The target is a bacterial helix-turn-helix transcriptional regulator: MAKIKASSHEKNFDESEHNAQGRDMANCPVTTAINVIGGKWKVIILYQLRGQTLRFGELKRVIPKITQKMLTQQLRELEKDKLVKRVVYAEVPPKVEYTSTELAEKLNPALDLLCAWGSEYEKAHQSE

The starting antibody Fv, with VH and VL each numbered sequentially: VH: QITLKESGPTLVKPTQTLTLTCTVSGFSISDGEVHWIRQPPGKALEWLGVIFEDGDTDYNAAFMSRLTITKDNSKNQVVLTMNNMDPVDTATYYCARLYGPVRTLYYWGQGTLVTVSS VL: DIQMTQSPSSLSASVGDRVTITCKASQDVFHYLAWYQQKPGKAPKLLIYDKKNRLTGVPDRFSGSGYGTDFTFTISSLQPEDIATYFCQQAHNDPLTFGQGTKLEIK

This is the structural model for those sequences.
């Protein structure tokens, strides 16, 4: 039978415990959030779906360097975690669209803050 | 219209190296993965391997010691090389494109029969 | 790797019969299962994806069902043009793997 060795894509987990104020991380739901949306790609996917529905190909185009295999894996995990809704249309070939769920939309302010922080980080490290 | 077409020799002698070219039209092989599958006469499909957008590959373990898949993005071509051919390697060889949204081999070439005999 | 096992290996039926082919996965593949038709001398053709969704142009007599590890492909009323070999394929994990096929013949 056919057999493919799956390539191991890099996982960029930021799973380190972070506590800027010395508080007990075991009681903070941020651990839940990181377990759900952590990694290199999920936050980026959710950011791109803010306020819009995108086709699979459109998502791939706006996330450079992601492979179809990785995008599929990430979207399936997000769907399982009820953060992304997948709709399939009977076309040739089938059209598949993705949108954020109501639960995922509650992350949008945090995604905006991450984007703003990223901009500040880039400014802080320009021309050094 | 997306199409794939396999080309190369139809007769190979035992111990020789088979080289097949998959010429792709209607999409860029830099945007998706191309698979090679073969089917011995009257038998089931055997998956051989895949080349991904970034040029990474995976191979069926049964063939990996003698199988290489490469591509040329500028020609939109994928090349299968299989060393040390044996009569049991006689089969129809297909290239196929995986359709990412549902991860199925939706687009298939017509296939090319390669016979390995003295 | 996820092994796909089809049964039966071959099947003879009369025009108008209901035909059922099963596919069993060695691990949970959820709903990520496809069915292909391959006519003699031709490349496989996708019929059904995500266990039950027919491609546009595939006749209503073809259907799929199941979940997890056990899947069924059905032809509700066999037609002469349905002579082919039918394969399942799991699309859950790499490597993508295929059933060994079921050869369907008309009596």
């Amino acid at each position: 039978m056919a057999k493919i060795k799956a390539s191991s894509h890099e996982k960029n987990f930021d799973e380190s415990e972070h506590n800027a104020q010395g508080r007990d991380m075991a009681n903070c739901p941020v651990t839940t959030a990181i377990n759900v949306i952590g990694g290199k790609w999920k936050v980026i996917i959710l950011y791109q779906l803010r306020g819009q529905t995108l086709r699979f190909g459109e998502l791939k185009r706006v996330i450079p360097k992601i492979t179809q295999k990785m995008l599929t894996q990430q979207l399936r995990e997000l769907e399982k975690d009820k953060l992304v809704k997948r709709v399939v249309y009977a076309e040739v070939p089938p059209k598949v669209e993705y949108t954020s769920t109501e639960l995922a939309e509650k992350l949008n302010p945090a995604l905006d803050l991450l984007c703003a922080w990223g901009s500040e980080y880039e400014k802080a490290h320009q021309s050094e | 219209q997306i199409t794939l077409k396999e080309s190369g020799p139809t007769l190979v002698k035992p111990t020789q190296t088979l080289t097949l070219t998959c010429t792709v039209s209607g999409f860029s092989i830099s945007d998706g993965e191309v698979h090679w599958i073969r089917q011995p006469p009257g038998k089931a499909l055997e998956w051989l391997g895949v080349i991904f957008e970034d040029g990474d590959t995976d191979y069926n373990a049964a063939f990996m010691s003698r199988l290489t898949i490469t591509k040329d993005n500028s020609k939109n071509q994928v090349v299968l090389t299989m060393n040390n051919m044996d009569p049991v390697d006689t089969a129809t060889y297909y290239c196929a494109r995986l359709y990412g949204p549902v991860r199925t081999l939706y687009y298939w070439g017509q296939g090319t029969l390669v016979t390995v005999s003295s | 790797d996820i092994q796909m096992t089809q049964s039966p290996s071959s099947l003879s039926a009369s025009v108008g019969d209901r035909v059922t082919i099963t596919c069993k996965a060695s691990q949970d593949v959820f709903h990520y299962l496809a069915w292909y038709q391959q006519k003699p001398g031709k490349a496989p053709k996708l019929l059904i994806y995500d266990k039950k969704n027919r491609l546009t142009g595939v006749p209503d007599r073809f259907s799929g069902s199941g979940y997890g590890t056990d899947f069924t492909f059905t032809i509700s009323s066999l037609q002469p043009e349905d002579i082919a070999t039918y394969f399942c394929q799991q699309a859950h994990n790499d490597p993508l793997t295929f059933g060994q096929g079921t050869k369907l013949e008309i009596k």

All structures and outcomes here are computed predictions about the interface, and none has been tested in the laboratory.

What does VH V102T in CDR-H3 do alongside VL H31Y in CDR-L1?

Prediction: The design scores above the start and becomes the template, the base for further replacements. Both old side chains only graze the target. VH Thr102 now rests against target Pro94, while VL Tyr31 reaches target Glu79 and Arg86, hydrogen-bonding to the glutamate. These gains apparently outweigh two lost hydrogen bonds to target Gln68.

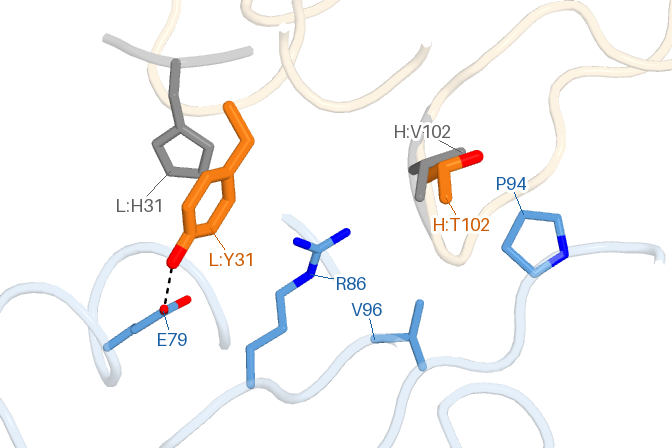
VH V102T and VL H31Y, old side chains gray and new ones orange, with target Glu79, Arg86, Pro94 and Val96 in blue. Here and below, any dashes link polar atoms that lie close in one sampled model; some don't hold up in repeat predictions, and the text doesn't count them.

How does VL H92E/D94F in CDR-L3 fare?

Prediction: It scores about level with the template, which stays. VL Glu92 replaces histidine's hydrogen bonds to target Arg76 with a salt bridge, while VL Phe94 trades a salt bridge to target Lys69 for packing. The exchanges may cancel.

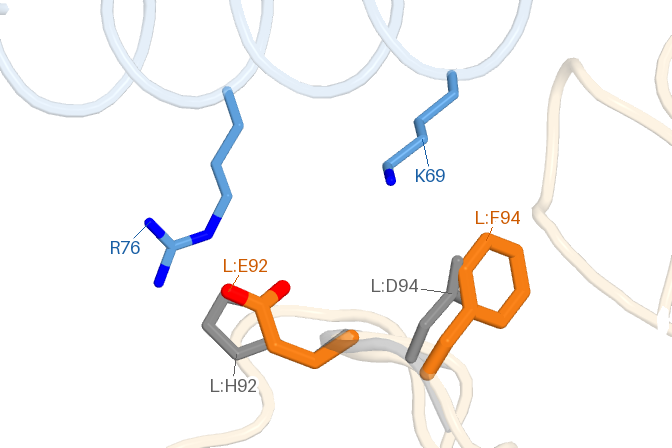
VL H92E/D94F with target Lys69 and Arg76.

What about VH Y99D in CDR-H3 with VL F30Y in CDR-L1?

Prediction: This design scores below the template. VH Tyr99 lies against target Pro93 and Pro94 and hydrogen-bonds to the latter's backbone; the short aspartate does neither. VL Tyr30 keeps phenylalanine's contact with target Arg76 but loses Lys80. Either loss could matter.

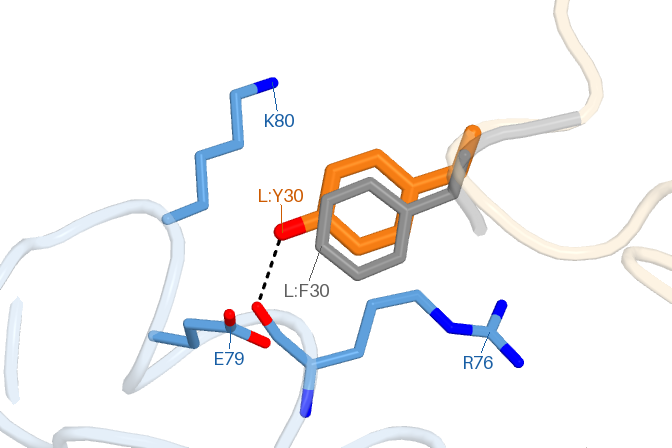
VL F30Y beside target Arg76, Glu79 and Lys80.

What follows from VH T102P/R103F in CDR-H3?

Prediction: The pair scores far below the template. Beforehand, VH Thr102 touches target Pro94 and VH Arg103 touches target Thr72. The variant cannot be placed reliably, so its contacts are unknown, though a second consecutive proline might distort the loop.

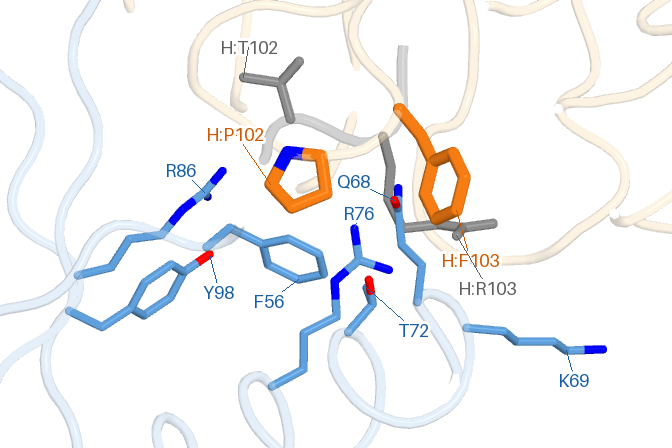
VH T102P/R103F with target residues including Lys69, Thr72 and Arg76.

How does VL Y32R/L55Y, spanning CDR-L1 and CDR-L2, compare?

Prediction: It scores far below the template, with no dependable model of the complex. The replacements remove VL Tyr32, which lies against target Arg76, and VL Leu55, which meets target Pro94. Repulsion at the first site and crowding at the second are possible causes.

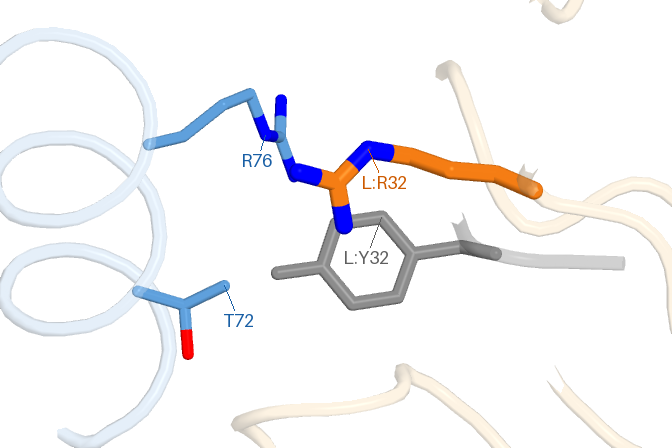
VL Y32R, overlaid on the earlier design's pose, with target Thr72 and Arg76.

And VL F30Y/Y32R, both in CDR-L1?

Prediction: This combination scores below the template. VL Tyr30 largely loses phenylalanine's packing against target Arg76 and Lys80. VL Arg32 still touches target Arg76, but brings two positive charges together, probably a poorer match than tyrosine's ring.

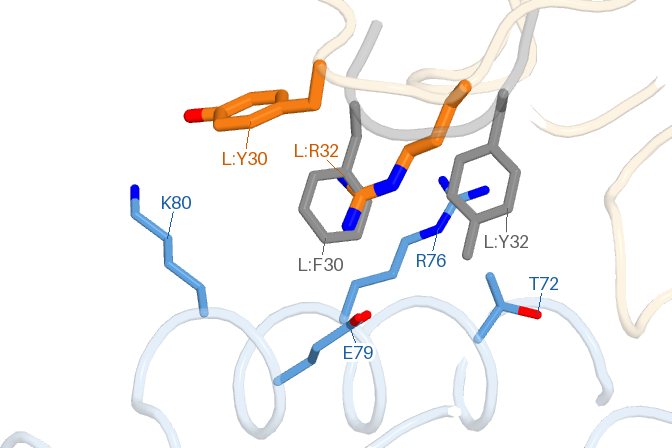
VL F30Y/Y32R with target Thr72, Arg76, Glu79 and Lys80.

What happens with VH G100E/P101D in CDR-H3?

Prediction: The design scores roughly even with the template and is not kept. Where glycine makes little contact, VH Glu100 pairs with target Arg55 and leans on Phe56. VH Asp101 retains proline's packing against target Phe56 and Val96, adding a salt bridge to Arg86 and a hydrogen bond to Tyr98. The contacts do not explain the lack of gain.

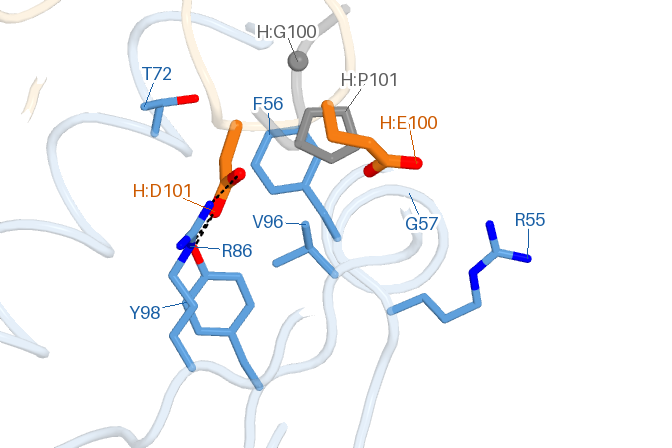
VH G100E/P101D with target residues including Arg55, Phe56, Arg86 and Tyr98.

How does VH G100I in CDR-H3 fare with the framework replacement VL Y49D?

Prediction: Together they score far below the template, and the arrangement of the complex is uncertain. VL Tyr49 covers target Val88 and Pro94, a nonpolar patch that likely suits aspartate poorly. The branched VH Ile100 may also contribute.

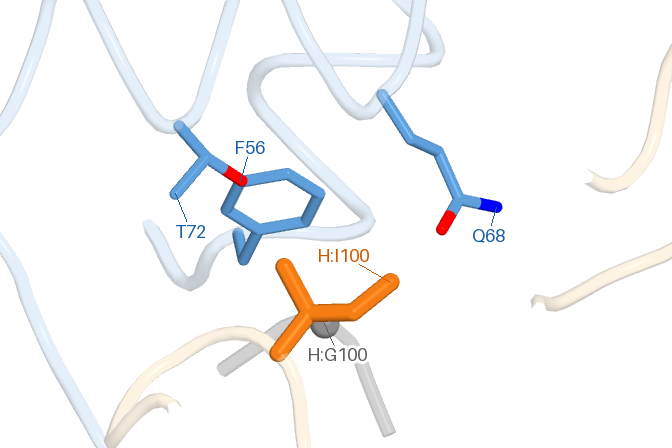
VH G100I with target Phe56, Gln68 and Thr72.

What does VH G100H/R103Y do in CDR-H3?

Prediction: It scores below the template. VH His100 adds packing and hydrogen bonds around target Gln68 and Thr72, and VH Tyr103 removes a positive charge near target Arg76. However, VH Glu53 loses its salt bridge to target Lys60, which may outweigh those gains.

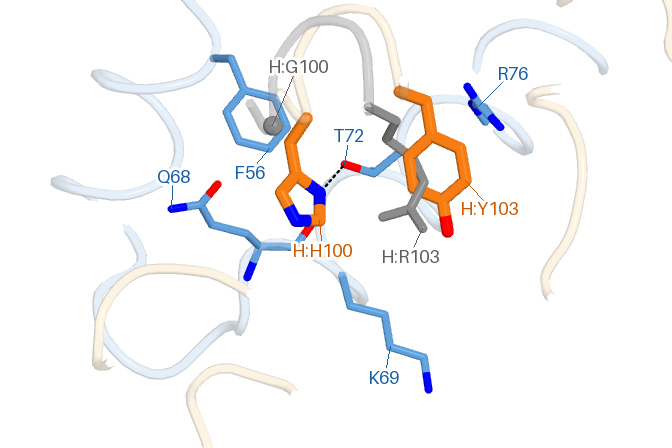
VH G100H/R103Y with target Phe56, Gln68, Lys69, Thr72 and Arg76.

What about VL N53E/N93Y, in CDR-L2 and CDR-L3?

Prediction: The design scores about the same, so the template stands. The asparagines only brush target Val88 and Arg76, respectively, and neither replacement makes a lasting contact, suggesting that these positions are peripheral.

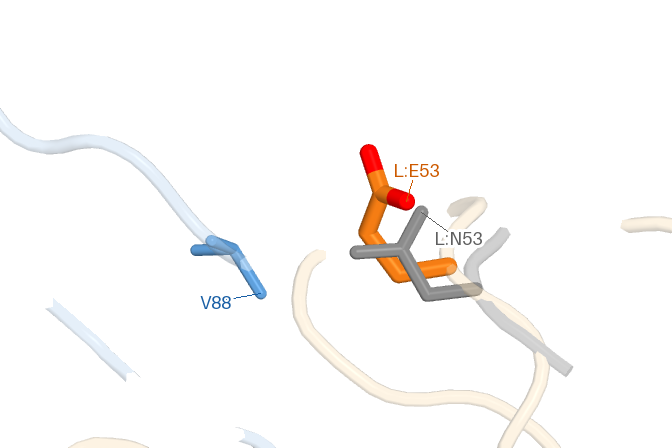
VL N53E beside target Val88.

How does VH T102S in CDR-H3 combine with framework VL Y49D?

Prediction: The result scores far below the template and yields no trustworthy placement. Both original residues touch target Pro94, and both replacements offer less nonpolar surface. VL Y49D now appears in two large drops, making it a suspect, although it is not tested alone.

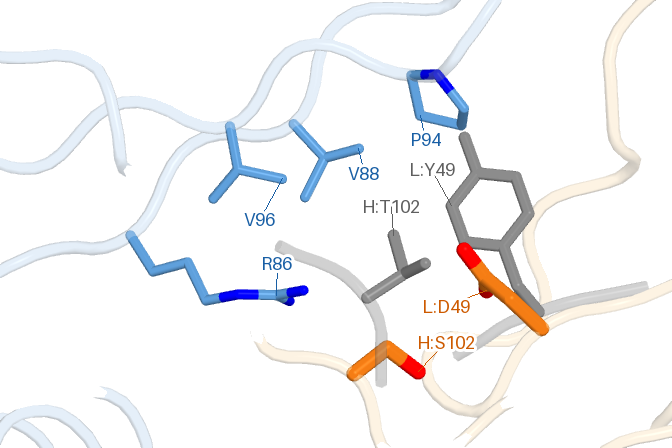
VH T102S and VL Y49D, overlaid on the earlier design's pose, with target Arg86, Val88, Pro94 and Val96.

What comes of VH L98F in CDR-H3 with VL F30V in CDR-L1?

Prediction: This design scores below the template. VH Phe98 keeps a backbone hydrogen bond to target Gln68 and adds packing there. The smaller VL Val30 loses target Arg76 and Lys80, and VH Tyr99 stops packing against target Pro94, plausibly at greater cost.

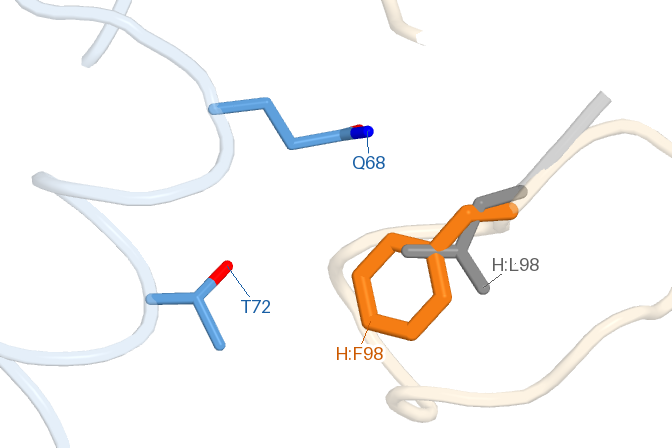
VH L98F with target Gln68 and Thr72.

And VH G100R in CDR-H3 with VL D50S in CDR-L2?

Prediction: The pair scores far below the template, leaving its contacts unresolved. Serine cannot make the salt bridge that joins VL Asp50 to target Arg86, and VH Arg100 brings positive charge toward an already basic surface. Either could be responsible.

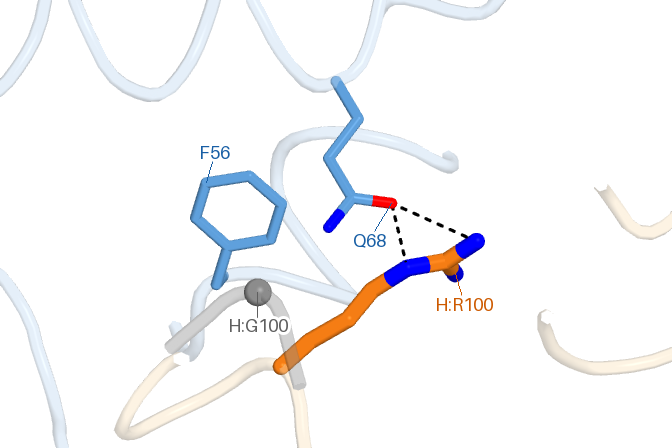
VH G100R with target Phe56 and Gln68.

How does VH E33S/G100D, in CDR-H1 and CDR-H3, compare?

Prediction: It scores above the template and takes its place. VH Ser33 gives up glutamate's faint contacts with target Gln68 and Lys69. VH Asp100 settles against target Phe56 and Gln68, which glycine only skims, and its backbone hydrogen-bonds to target Thr72. VH Asp31 also regains its backbone bond to target Gln68. Filling this space may help, but the two effects are not separated.

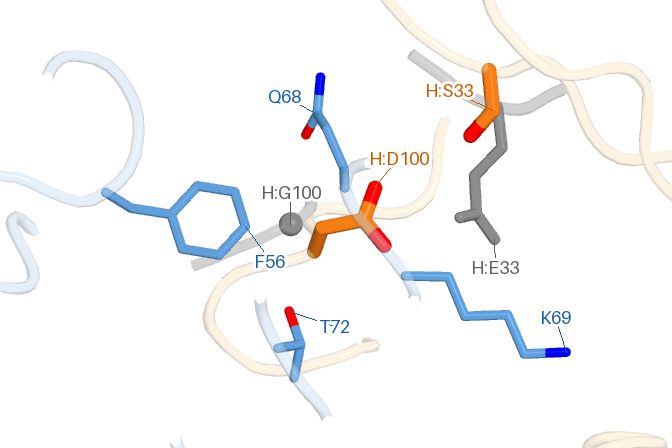
VH E33S/G100D with target Phe56, Gln68, Lys69 and Thr72.

What does VH F52W in CDR-H2 do alongside VL D94F in CDR-L3?

Prediction: The design scores above the new template and is kept. VH Trp52 lies against target Lys69, as phenylalanine does, while VL Phe94 loses aspartate's salt bridge to that lysine. VH Arg103 trades packing on target Lys69 for a hydrogen bond to its backbone, and VL Tyr31 gains one to target Arg86. The broader tryptophan ring may cradle the lysine better, though the contacts leave the cause open.

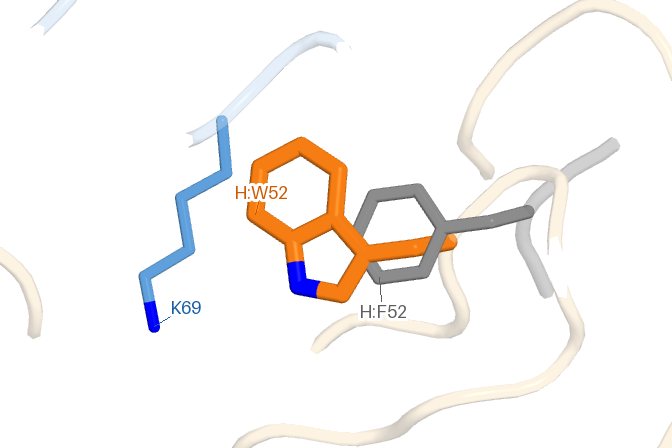
VH F52W beside target Lys69.

Which design is best overall?

Prediction: The one carrying VH E33S/F52W/G100D/V102T and VL H31Y/D94F scores far above the start, with a confidently modelled interface: VH: QITLKESGPTLVKPTQTLTLTCTVSGFSISDGSVHWIRQPPGKALEWLGVIWEDGDTDYNAAFMSRLTITKDNSKNQVVLTMNNMDPVDTATYYCARLYDPTRTLYYWGQGTLVTVSS VL: DIQMTQSPSSLSASVGDRVTITCKASQDVFYYLAWYQQKPGKAPKLLIYDKKNRLTGVPDRFSGSGYGTDFTFTISSLQPEDIATYFCQQAHNFPLTFGQGTKLEIK

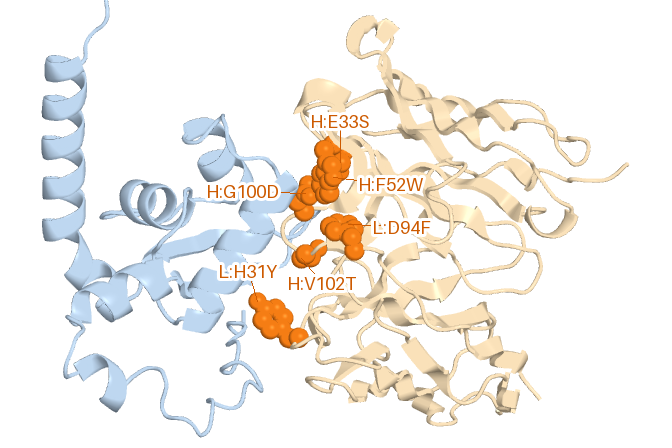
The final complex, target pale blue and binder pale orange, with side chains that differ from the start as orange spheres.

What does this target want from a binder?

The predictions favor aromatic and nonpolar cover for target Val88, Pro93 and Pro94, supplied by VH Tyr99 and Tyr106 and VL Tyr49 and Leu55. Near target Phe56, they favor a short acidic side chain at VH 100, next to VH Pro101.

The target's basic residues are met by rings and acids. VH Trp52 lies against target Lys69, VL Tyr32 against Arg76 and VL Phe30 against Lys80, while VL Tyr31 hydrogen-bonds to target Glu79 and Arg86. VH Glu53, VH Asp58 and VL Asp50 pair with target Lys60, Lys69 and Arg86, respectively.

Because replacements come in pairs, individual lessons remain inferences. The predictions disfavor designs that swap VH Tyr99 or VL Tyr49 for aspartate, replace VL Phe30 or Asp50, put proline at VH 102, or add arginine at VL 32 or VH 100.